Client: The target is dethiobiotin synthetase from Eggerthellaceae.

Target sequence: MAAGGEASPAPFALLARAHIERLGVSKAEFCRRTLLSEKTYERIRYGRIADRPRPETVMQVCVGLGLPLPDAEELFNAAGYHLGGCVLHEAYRALLAQGGLTVYGCDAALRSLGLPPLARWAEEP

Starting minibinder: SSRERRRRIRKRIKSLEPLLDAVEEILESDDEDGFNEDLVELAEYVKKEIKRYRKILEEEERR

Modelled complex:
Amino acid sequence: MAAGGEASPAPFALLARAHIERLGVSKAEFCRRTLLSEKTYERIRYGRIADRPRPETVMQVCVGLGLPLPDAEELFNAAGYHLGGCVLHEAYRALLAQGGLTVYGCDAALRSLGLPPLARWAEEP
Amino acid sequence: SSRERRRRIRKRIKSLEPLLDAVEEILESDDEDGFNEDLVELAEYVKKEIKRYRKILEEEERR
């Protein structure tokens, strides 16, 4: 019995990859829908155990992939976060529960509420 | 455990209530458009969740 991947990917990365594969989303489409950089995609695709994404990144993945709330909750938990338990994360939950919103739409809602925005969209190309 | 579940539910309500207040404050102060469907729907969702969680707590406290 062989010890396969010695440096197993983070639980978040494993789950995110499974969704990406299930949905058939290309790298380009992933980045376009999530507004995350190609570097961030590569970290998710080939993520290391020590990497933990910021909650904003997890939210962008969930929204960009169009995950239903139960799947999104699982992804947050895998990244070490509890979705709900503070005002910001309850707002995340409520936005995810509505479904059909874009990352831009979620960001606009958060800004309207005076809550921290998701992320800077284009720091680098 | 049931005690941990009730604690989590109470914590959720404590976070949802300020969120609802924030949304409703925006909806009350909007005199130009007077209407924002996305925020109205968000408020309705949060109201429903608070009501649902309060009902669950009541039922569990009765055993």
């Amino acid at each position: 019995m062989a010890a396969g991947g010695e440096a197993s990917p983070a639980p978040f990365a494993l789950l995110a990859r499974a969704h990406i594969e299930r949905l058939g989303v290309s790298k380009a489409e992933f980045c376009r829908r999530t507004l995350l950089s190609e570097k961030t995609y590569e970290r998710i695709r080939y993520g290391r155990i020590a990497d933990r994404p910021r909650p904003e990144t997890v939210m962008q993945v969930c929204v960009g992939l169009g995950l239903p709330l139960p799947d999104a909750e699982e992804l947050f938990n895998a990244a070490g976060y509890h979705l709900g338990g503070c005002v910001l994360h309850e707002a995340y939950r409520a936005l995810l529960a509505q479904g059909g919103l874009t990352v831009y739409g979620c960001d606009a809602a958060l800004r309207s509420l005076g809550l921290p925005p998701l992320a800077r969209w284009a720091e680098e190309p | 455990s049931s005690r941990e579940r009730r604690r989590r539910i109470r914590k959720r309500i404590k976070s949802l209530e300020p969120l609802l207040d924030a949304v409703e404050e925006i909806l009350e102060s909007d005199d130009e458009d007077g209407f924002n469907e996305d925020l109205v729907e968000l408020a309705e969702y949060v109201k429903k969740e608070i009501k649902r969680y309060r009902k669950i707590l009541e039922e569990e406290e009765r055993r």

Consultant: Every structure and every effect on binding here comes from computation, not experiment.

Client: Does the L42Q swap tend to improve or spoil binding?

Consultant: It is predicted to spoil it, so the starting design stays. Leu42, in the binder's second helix, rests on the target's Ala94, while the glutamine candidate has no reliable pose. A polar amide probably suits this nonpolar spot poorly.

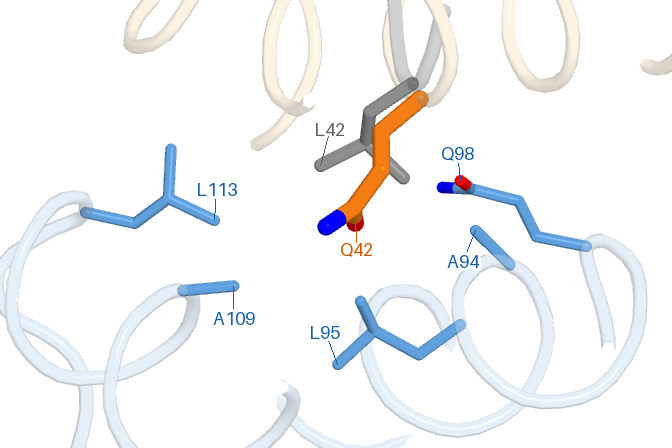
L42Q overlaid on the earlier pose near Ala94 and Leu95, with the old side chain gray, the new one orange and target residues blue. These views use one predicted model apiece and draw its polar contacts as dashes; the description keeps to bonds found in a majority of the models.

Client: So if I introduce I26V, does binding go down?

Consultant: No, predicted binding rises sharply, making this the best design so far. Ile26, in the binder's first helix, lies against the target's Leu113, whereas valine only grazes Ser112 and Leu113. The smaller residue may let the helices settle better, but the contacts alone don't explain the gain.

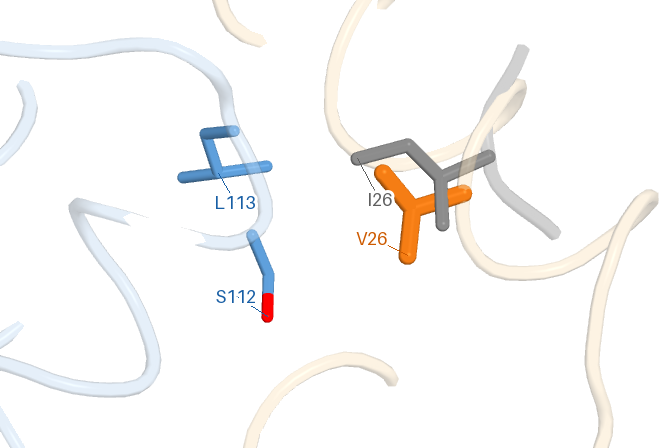
I26V beside the target's Ser112 and Leu113.

Client: Verdict on L19I/F35P?

Consultant: Highly detrimental in the prediction, so Val26 remains the only adopted change. The binder's first-helix Leu19 touches the target's Val87, Glu90 and Ala91, and its loop residue Phe35 touches Ala108, Ala109 and Ser112. No dependable pose emerges afterward. Isoleucine's branching or proline's rigidity could be responsible.

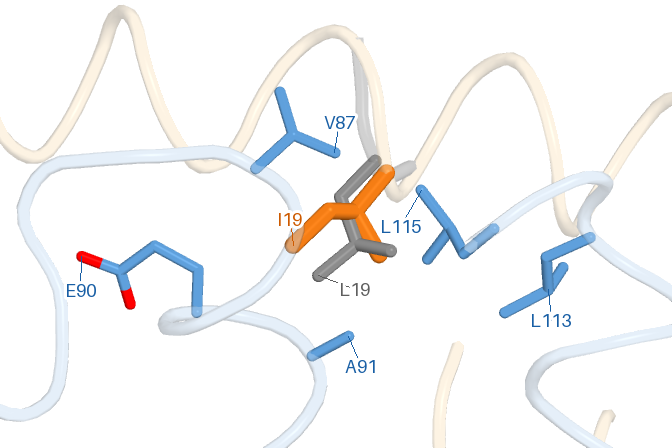
L19I overlaid on the earlier pose near the target's Val87, Glu90 and Ala91.

Client: Does L16Y/P18Y help or hurt?

Consultant: It hurts predicted binding badly and is dropped. In the binder's first helix, Leu16 meets the target's Glu90 and Pro18 meets Val87. Two bulky rings may crowd this stretch, though the pose is uncertain and neither can be singled out.

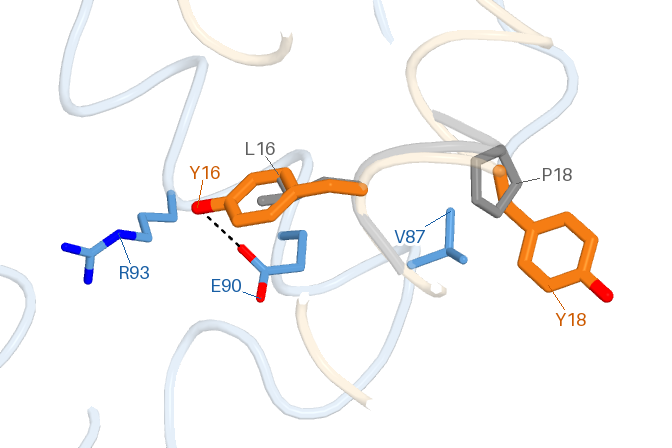
L16Y/P18Y with the target's Val87, Glu90 and Arg93.

Client: If I introduce S15W, does binding drop?

Consultant: Yes, steeply in the model, so serine stays. The binder's Ser15 sits against Cys86 in a target loop, and tryptophan leaves no convincing pose. I infer that there is too little room for a large ring.

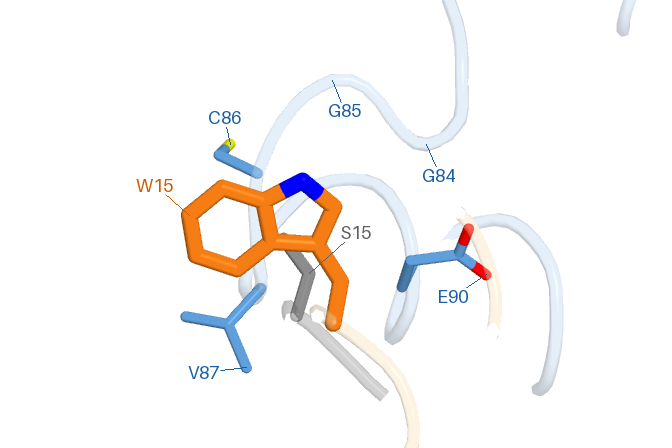
S15W beside the target's loop from Gly84 to Cys86.

Client: Verdict on D38I?

Consultant: Beneficial, as predicted, and it becomes the best design so far. Asp38, in the binder's second helix, touches the target's Leu101. Isoleucine keeps that contact, reaches Gly105 and hydrogen-bonds through its backbone to Gln98. The binder's Leu39 and Glu41 also pick up the target's Ala109 and Gln98, respectively. Hydrocarbon probably suits this patch better than a charge.

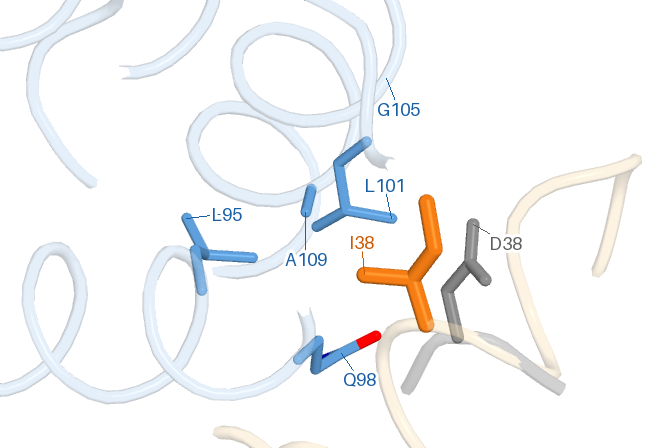
D38I among the target's Gln98, Leu101 and Gly105.

Client: Does L19F/F35N improve or spoil binding?

Consultant: It is expected to spoil it severely, and we keep neither swap. At binder position 19, phenylalanine trades the target's Val87 for Leu113. Asn35 replaces packing on the target's Ala108 with hydrogen bonds to that residue's backbone and to Ser112. Meanwhile, the binder's Arg12 loses its packing on Gly84 and Glu90, and Ser15 leaves Cys86. The first helix may be displaced, though either swap could contribute.

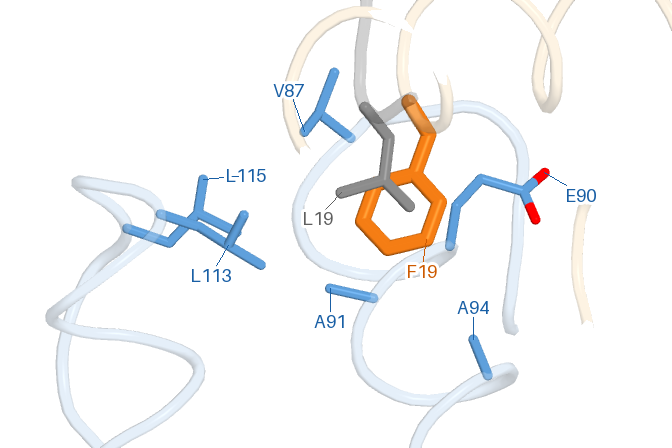
L19F near the target's Val87, Ala91 and Leu113.

Client: And with S15A/L42M, does binding go down?

Consultant: No, predicted binding goes up, and this is now the best design so far. The binder's Ala15 gives up serine's hydrogen bonds to the target's Gly85 and Cys86 backbone but nestles against both residues. Met42 keeps leucine's contacts with the target's Ala94 and Leu95 and adds Ala91 and Leu113, while the binder's Val26 loses Leu113. Flexible methionine may fill this nonpolar surface better, but the credit belongs to the pair.

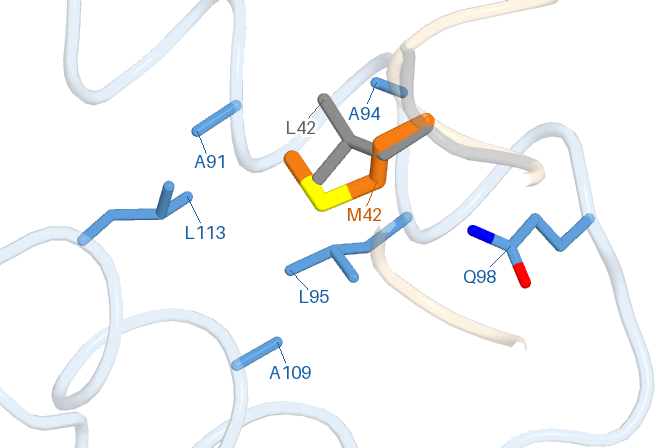
L42M among the target's Ala91, Ala94, Leu95 and Leu113.

Client: Verdict on P18K/E58A?

Consultant: Neutral in the model, so neither is kept. At binder position 18, lysine touches the target's Val87 as proline does, perhaps through its hydrocarbon stem. Position 58, in the second helix, has no lasting target contact either way.

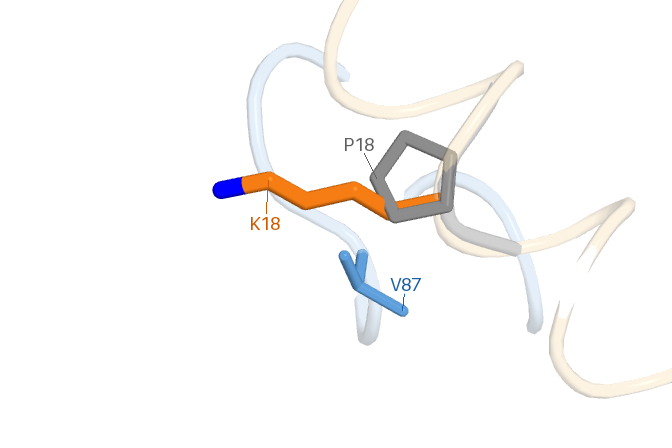
P18K beside the target's Val87.

Client: Does L39Y tend to help or hurt?

Consultant: It seems to do neither to predicted binding, so leucine stays. The binder's Leu39 rests on the target's Leu113, while tyrosine lies against Ala109 and Ser112 and hydrogen-bonds to the latter. The binder's Ala15 also gains Val87. The new contacts may merely offset the lost one.

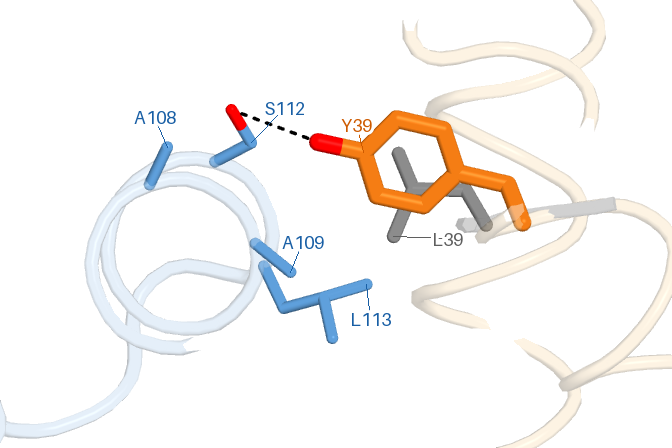
L39Y near the target's Ala109, Ser112 and Leu113.

Client: If I make R12N/L16I, does binding fall?

Consultant: Yes, it is predicted to fall a long way, and we discard the candidate. The binder's Arg12 lies against the target's Gly84, Glu90 and Arg93, forming a salt bridge with Glu90 despite Arg93's nearby positive charge. The binder's Leu16 also touches Glu90. With both replaced, no trustworthy pose remains. Short, neutral asparagine cannot make that bridge, but isoleucine may share the blame.

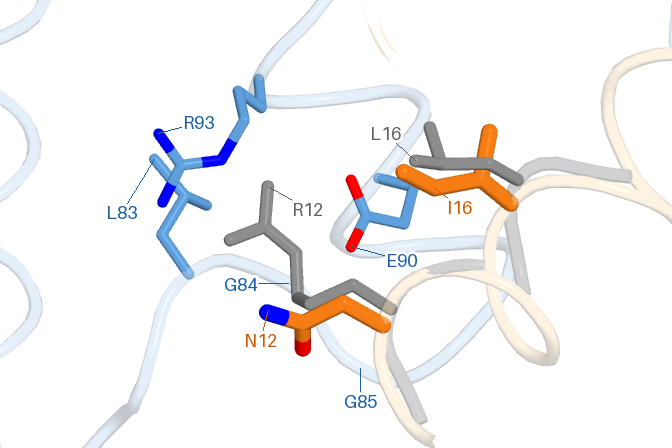
R12N/L16I overlaid on the earlier pose near the target's Gly84, Glu90 and Arg93.

Client: Verdict on K11R?

Consultant: Predicted to be neutral, so it isn't adopted. Lys11, in the binder's first helix, touches the target's Gly85. Arginine does too and adds a hydrogen bond to its backbone, possibly worth little where water competes.

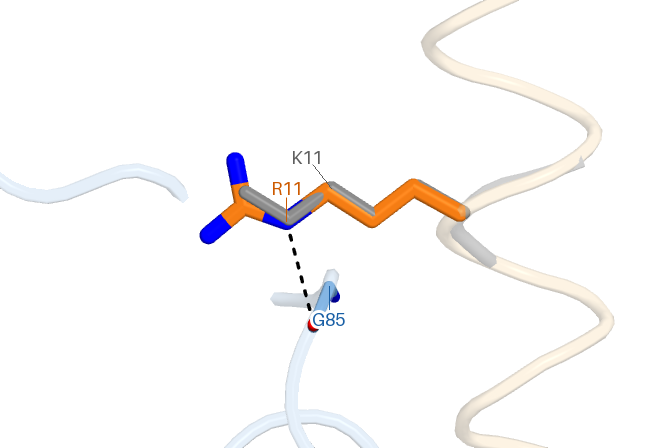
K11R beside the target's Gly85.

Client: Does K55R improve or spoil binding?

Consultant: Neither, by prediction, and lysine stays. This position in the binder's second helix keeps its charge and makes no steady target contact with either residue.

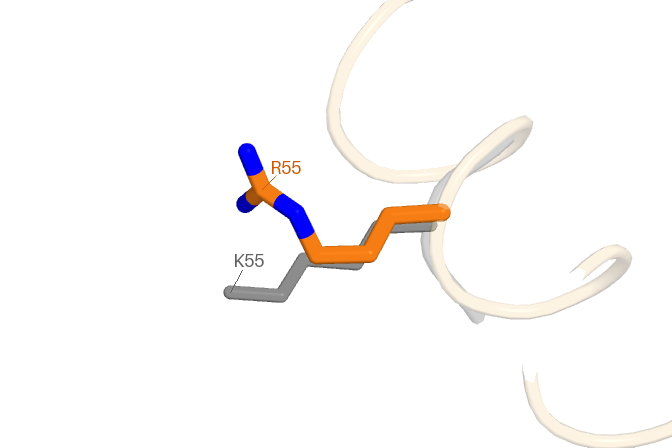
K55R, with no target residue close enough to draw.

Client: With P18K alone, does binding go down?

Consultant: No, modelled binding holds steady, and we keep proline. Both binder residues touch the target's Val87, suggesting that this contact doesn't require proline's ring.

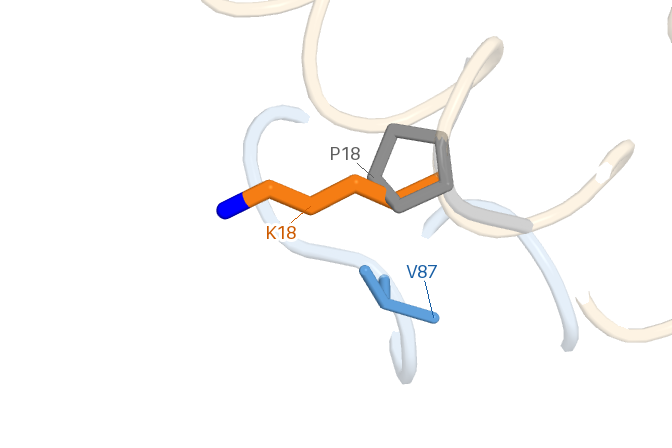
P18K next to the target's Val87.

Client: Verdict on I38F/L39W?

Consultant: Neutral as computed, so the best design so far stands. The binder's Phe38 touches the target's Leu95, Gln98, Leu101 and Ala109, but loses Gly105 and the backbone hydrogen bond. Trp39 adds Ala109 and Ser112 to Leu113. Elsewhere in the binder, Val26 gains Ser112, Glu41 loses Gln98, and Met42 loses Ala91 and Leu113. The rings seem to win contacts at their neighbors' expense.

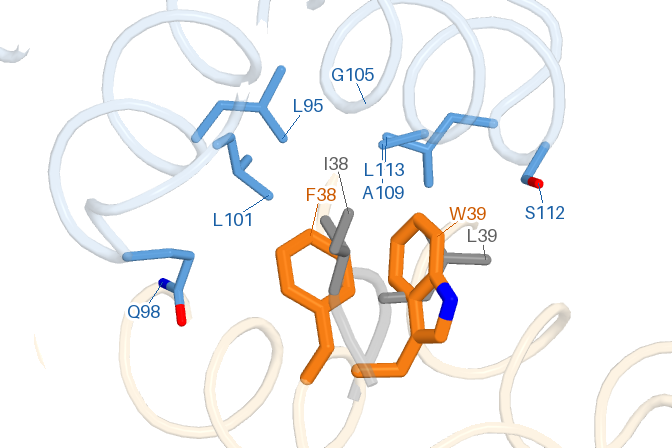
I38F/L39W near the target's Leu95, Leu101, Ala109 and Leu113.

Client: Does E32H help or hurt?

Consultant: It appears to do neither in the model and is left out. Neither glutamate nor histidine in this binder loop stays in touch with the target, which probably explains the indifference.

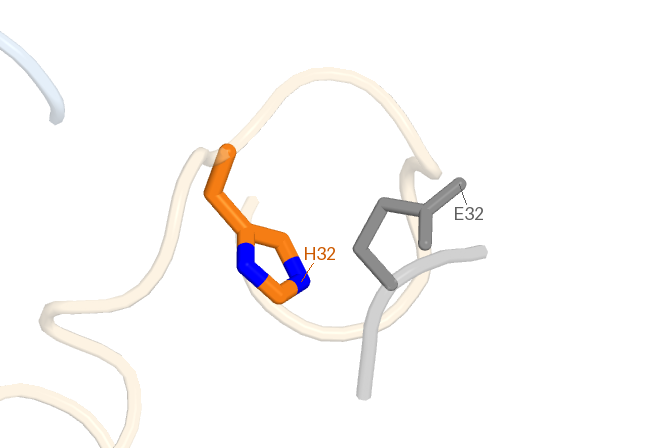
E32H, with the old binder overlaid on the new pose and no target residue close enough to draw.

Client: So if I introduce L16E/M42S, does binding drop?

Consultant: Yes, predicted binding drops heavily, so both are rejected. The binder's Leu16 adjoins the target's Glu90, and Met42 spans Ala91, Ala94, Leu95 and Leu113. The candidate has no reliable pose. Glutamate could repel Glu90, and small, polar serine could leave the nonpolar patch uncovered, but the effects can't be separated.

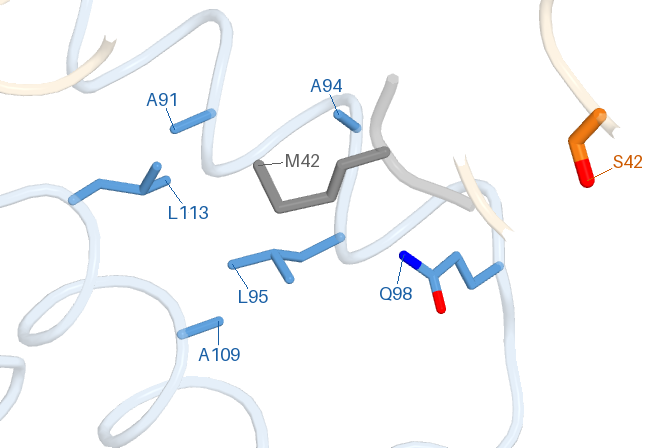
M42S overlaid on the earlier pose near the target's Ala91, Ala94, Leu95 and Leu113.

Client: Verdict on F35Y?

Consultant: Neutral in the prediction, so phenylalanine stays. The binder's Phe35 now only brushes the target's Ser112. Tyrosine rests on Gly105 and Ala108, and the binder's Val26 gains Ser112, yet these contacts apparently add little.

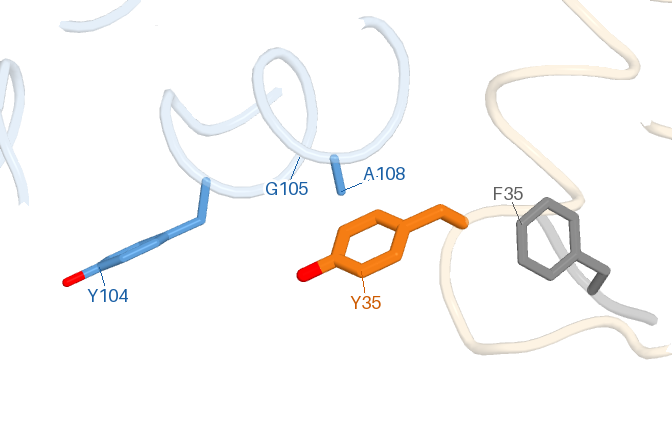
F35Y near the target's Gly105 and Ala108, with the old binder overlaid on the new pose.

Client: Which design is best overall?

Consultant: The one carrying S15A/I26V/D38I/L42M. It is predicted to bind far better than the start, with a confidently modelled interface.

Final sequence: SSRERRRRIRKRIKALEPLLDAVEEVLESDDEDGFNEILVEMAEYVKKEIKRYRKILEEEERR

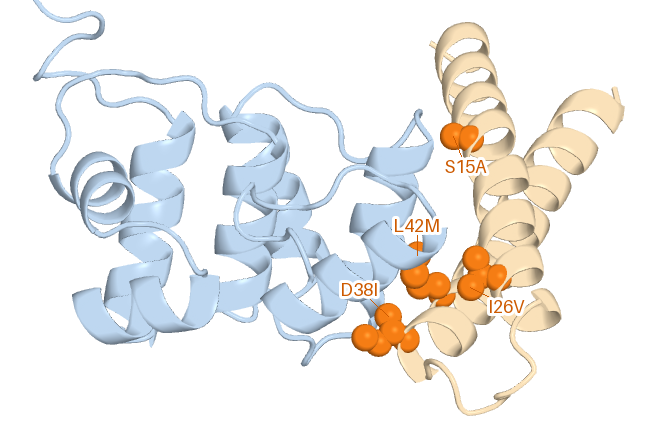
The final complex, with the target pale blue, the binder pale orange and side chains changed from the start shown as orange spheres.

Client: What does this target want from a binder?

Consultant: The predictions favor nonpolar coverage of the target's Ala91, Ala94, Leu95, Leu101 and Leu113. The binder supplies it with Leu19, Val23, Ile38, Leu39, Met42 and Tyr45. Position 38 does better with isoleucine than aspartate, position 42 with a long hydrophobic side chain, and position 26 with valine rather than isoleucine.

Near the target's Gly84 to Glu90, they favor a small residue at binder position 15 and retaining Arg12, with its salt bridge, alongside Leu16 and Leu19. Those three change only in paired swaps, so their individual importance is uncertain.

They argue against bulk at binder position 15, polar residues at 42 and, more tentatively, a negative charge facing the target's Glu90. Larger rings at 38 and 39, an extra hydrogen bond from 11, and swaps away from the interface bring no predicted gain.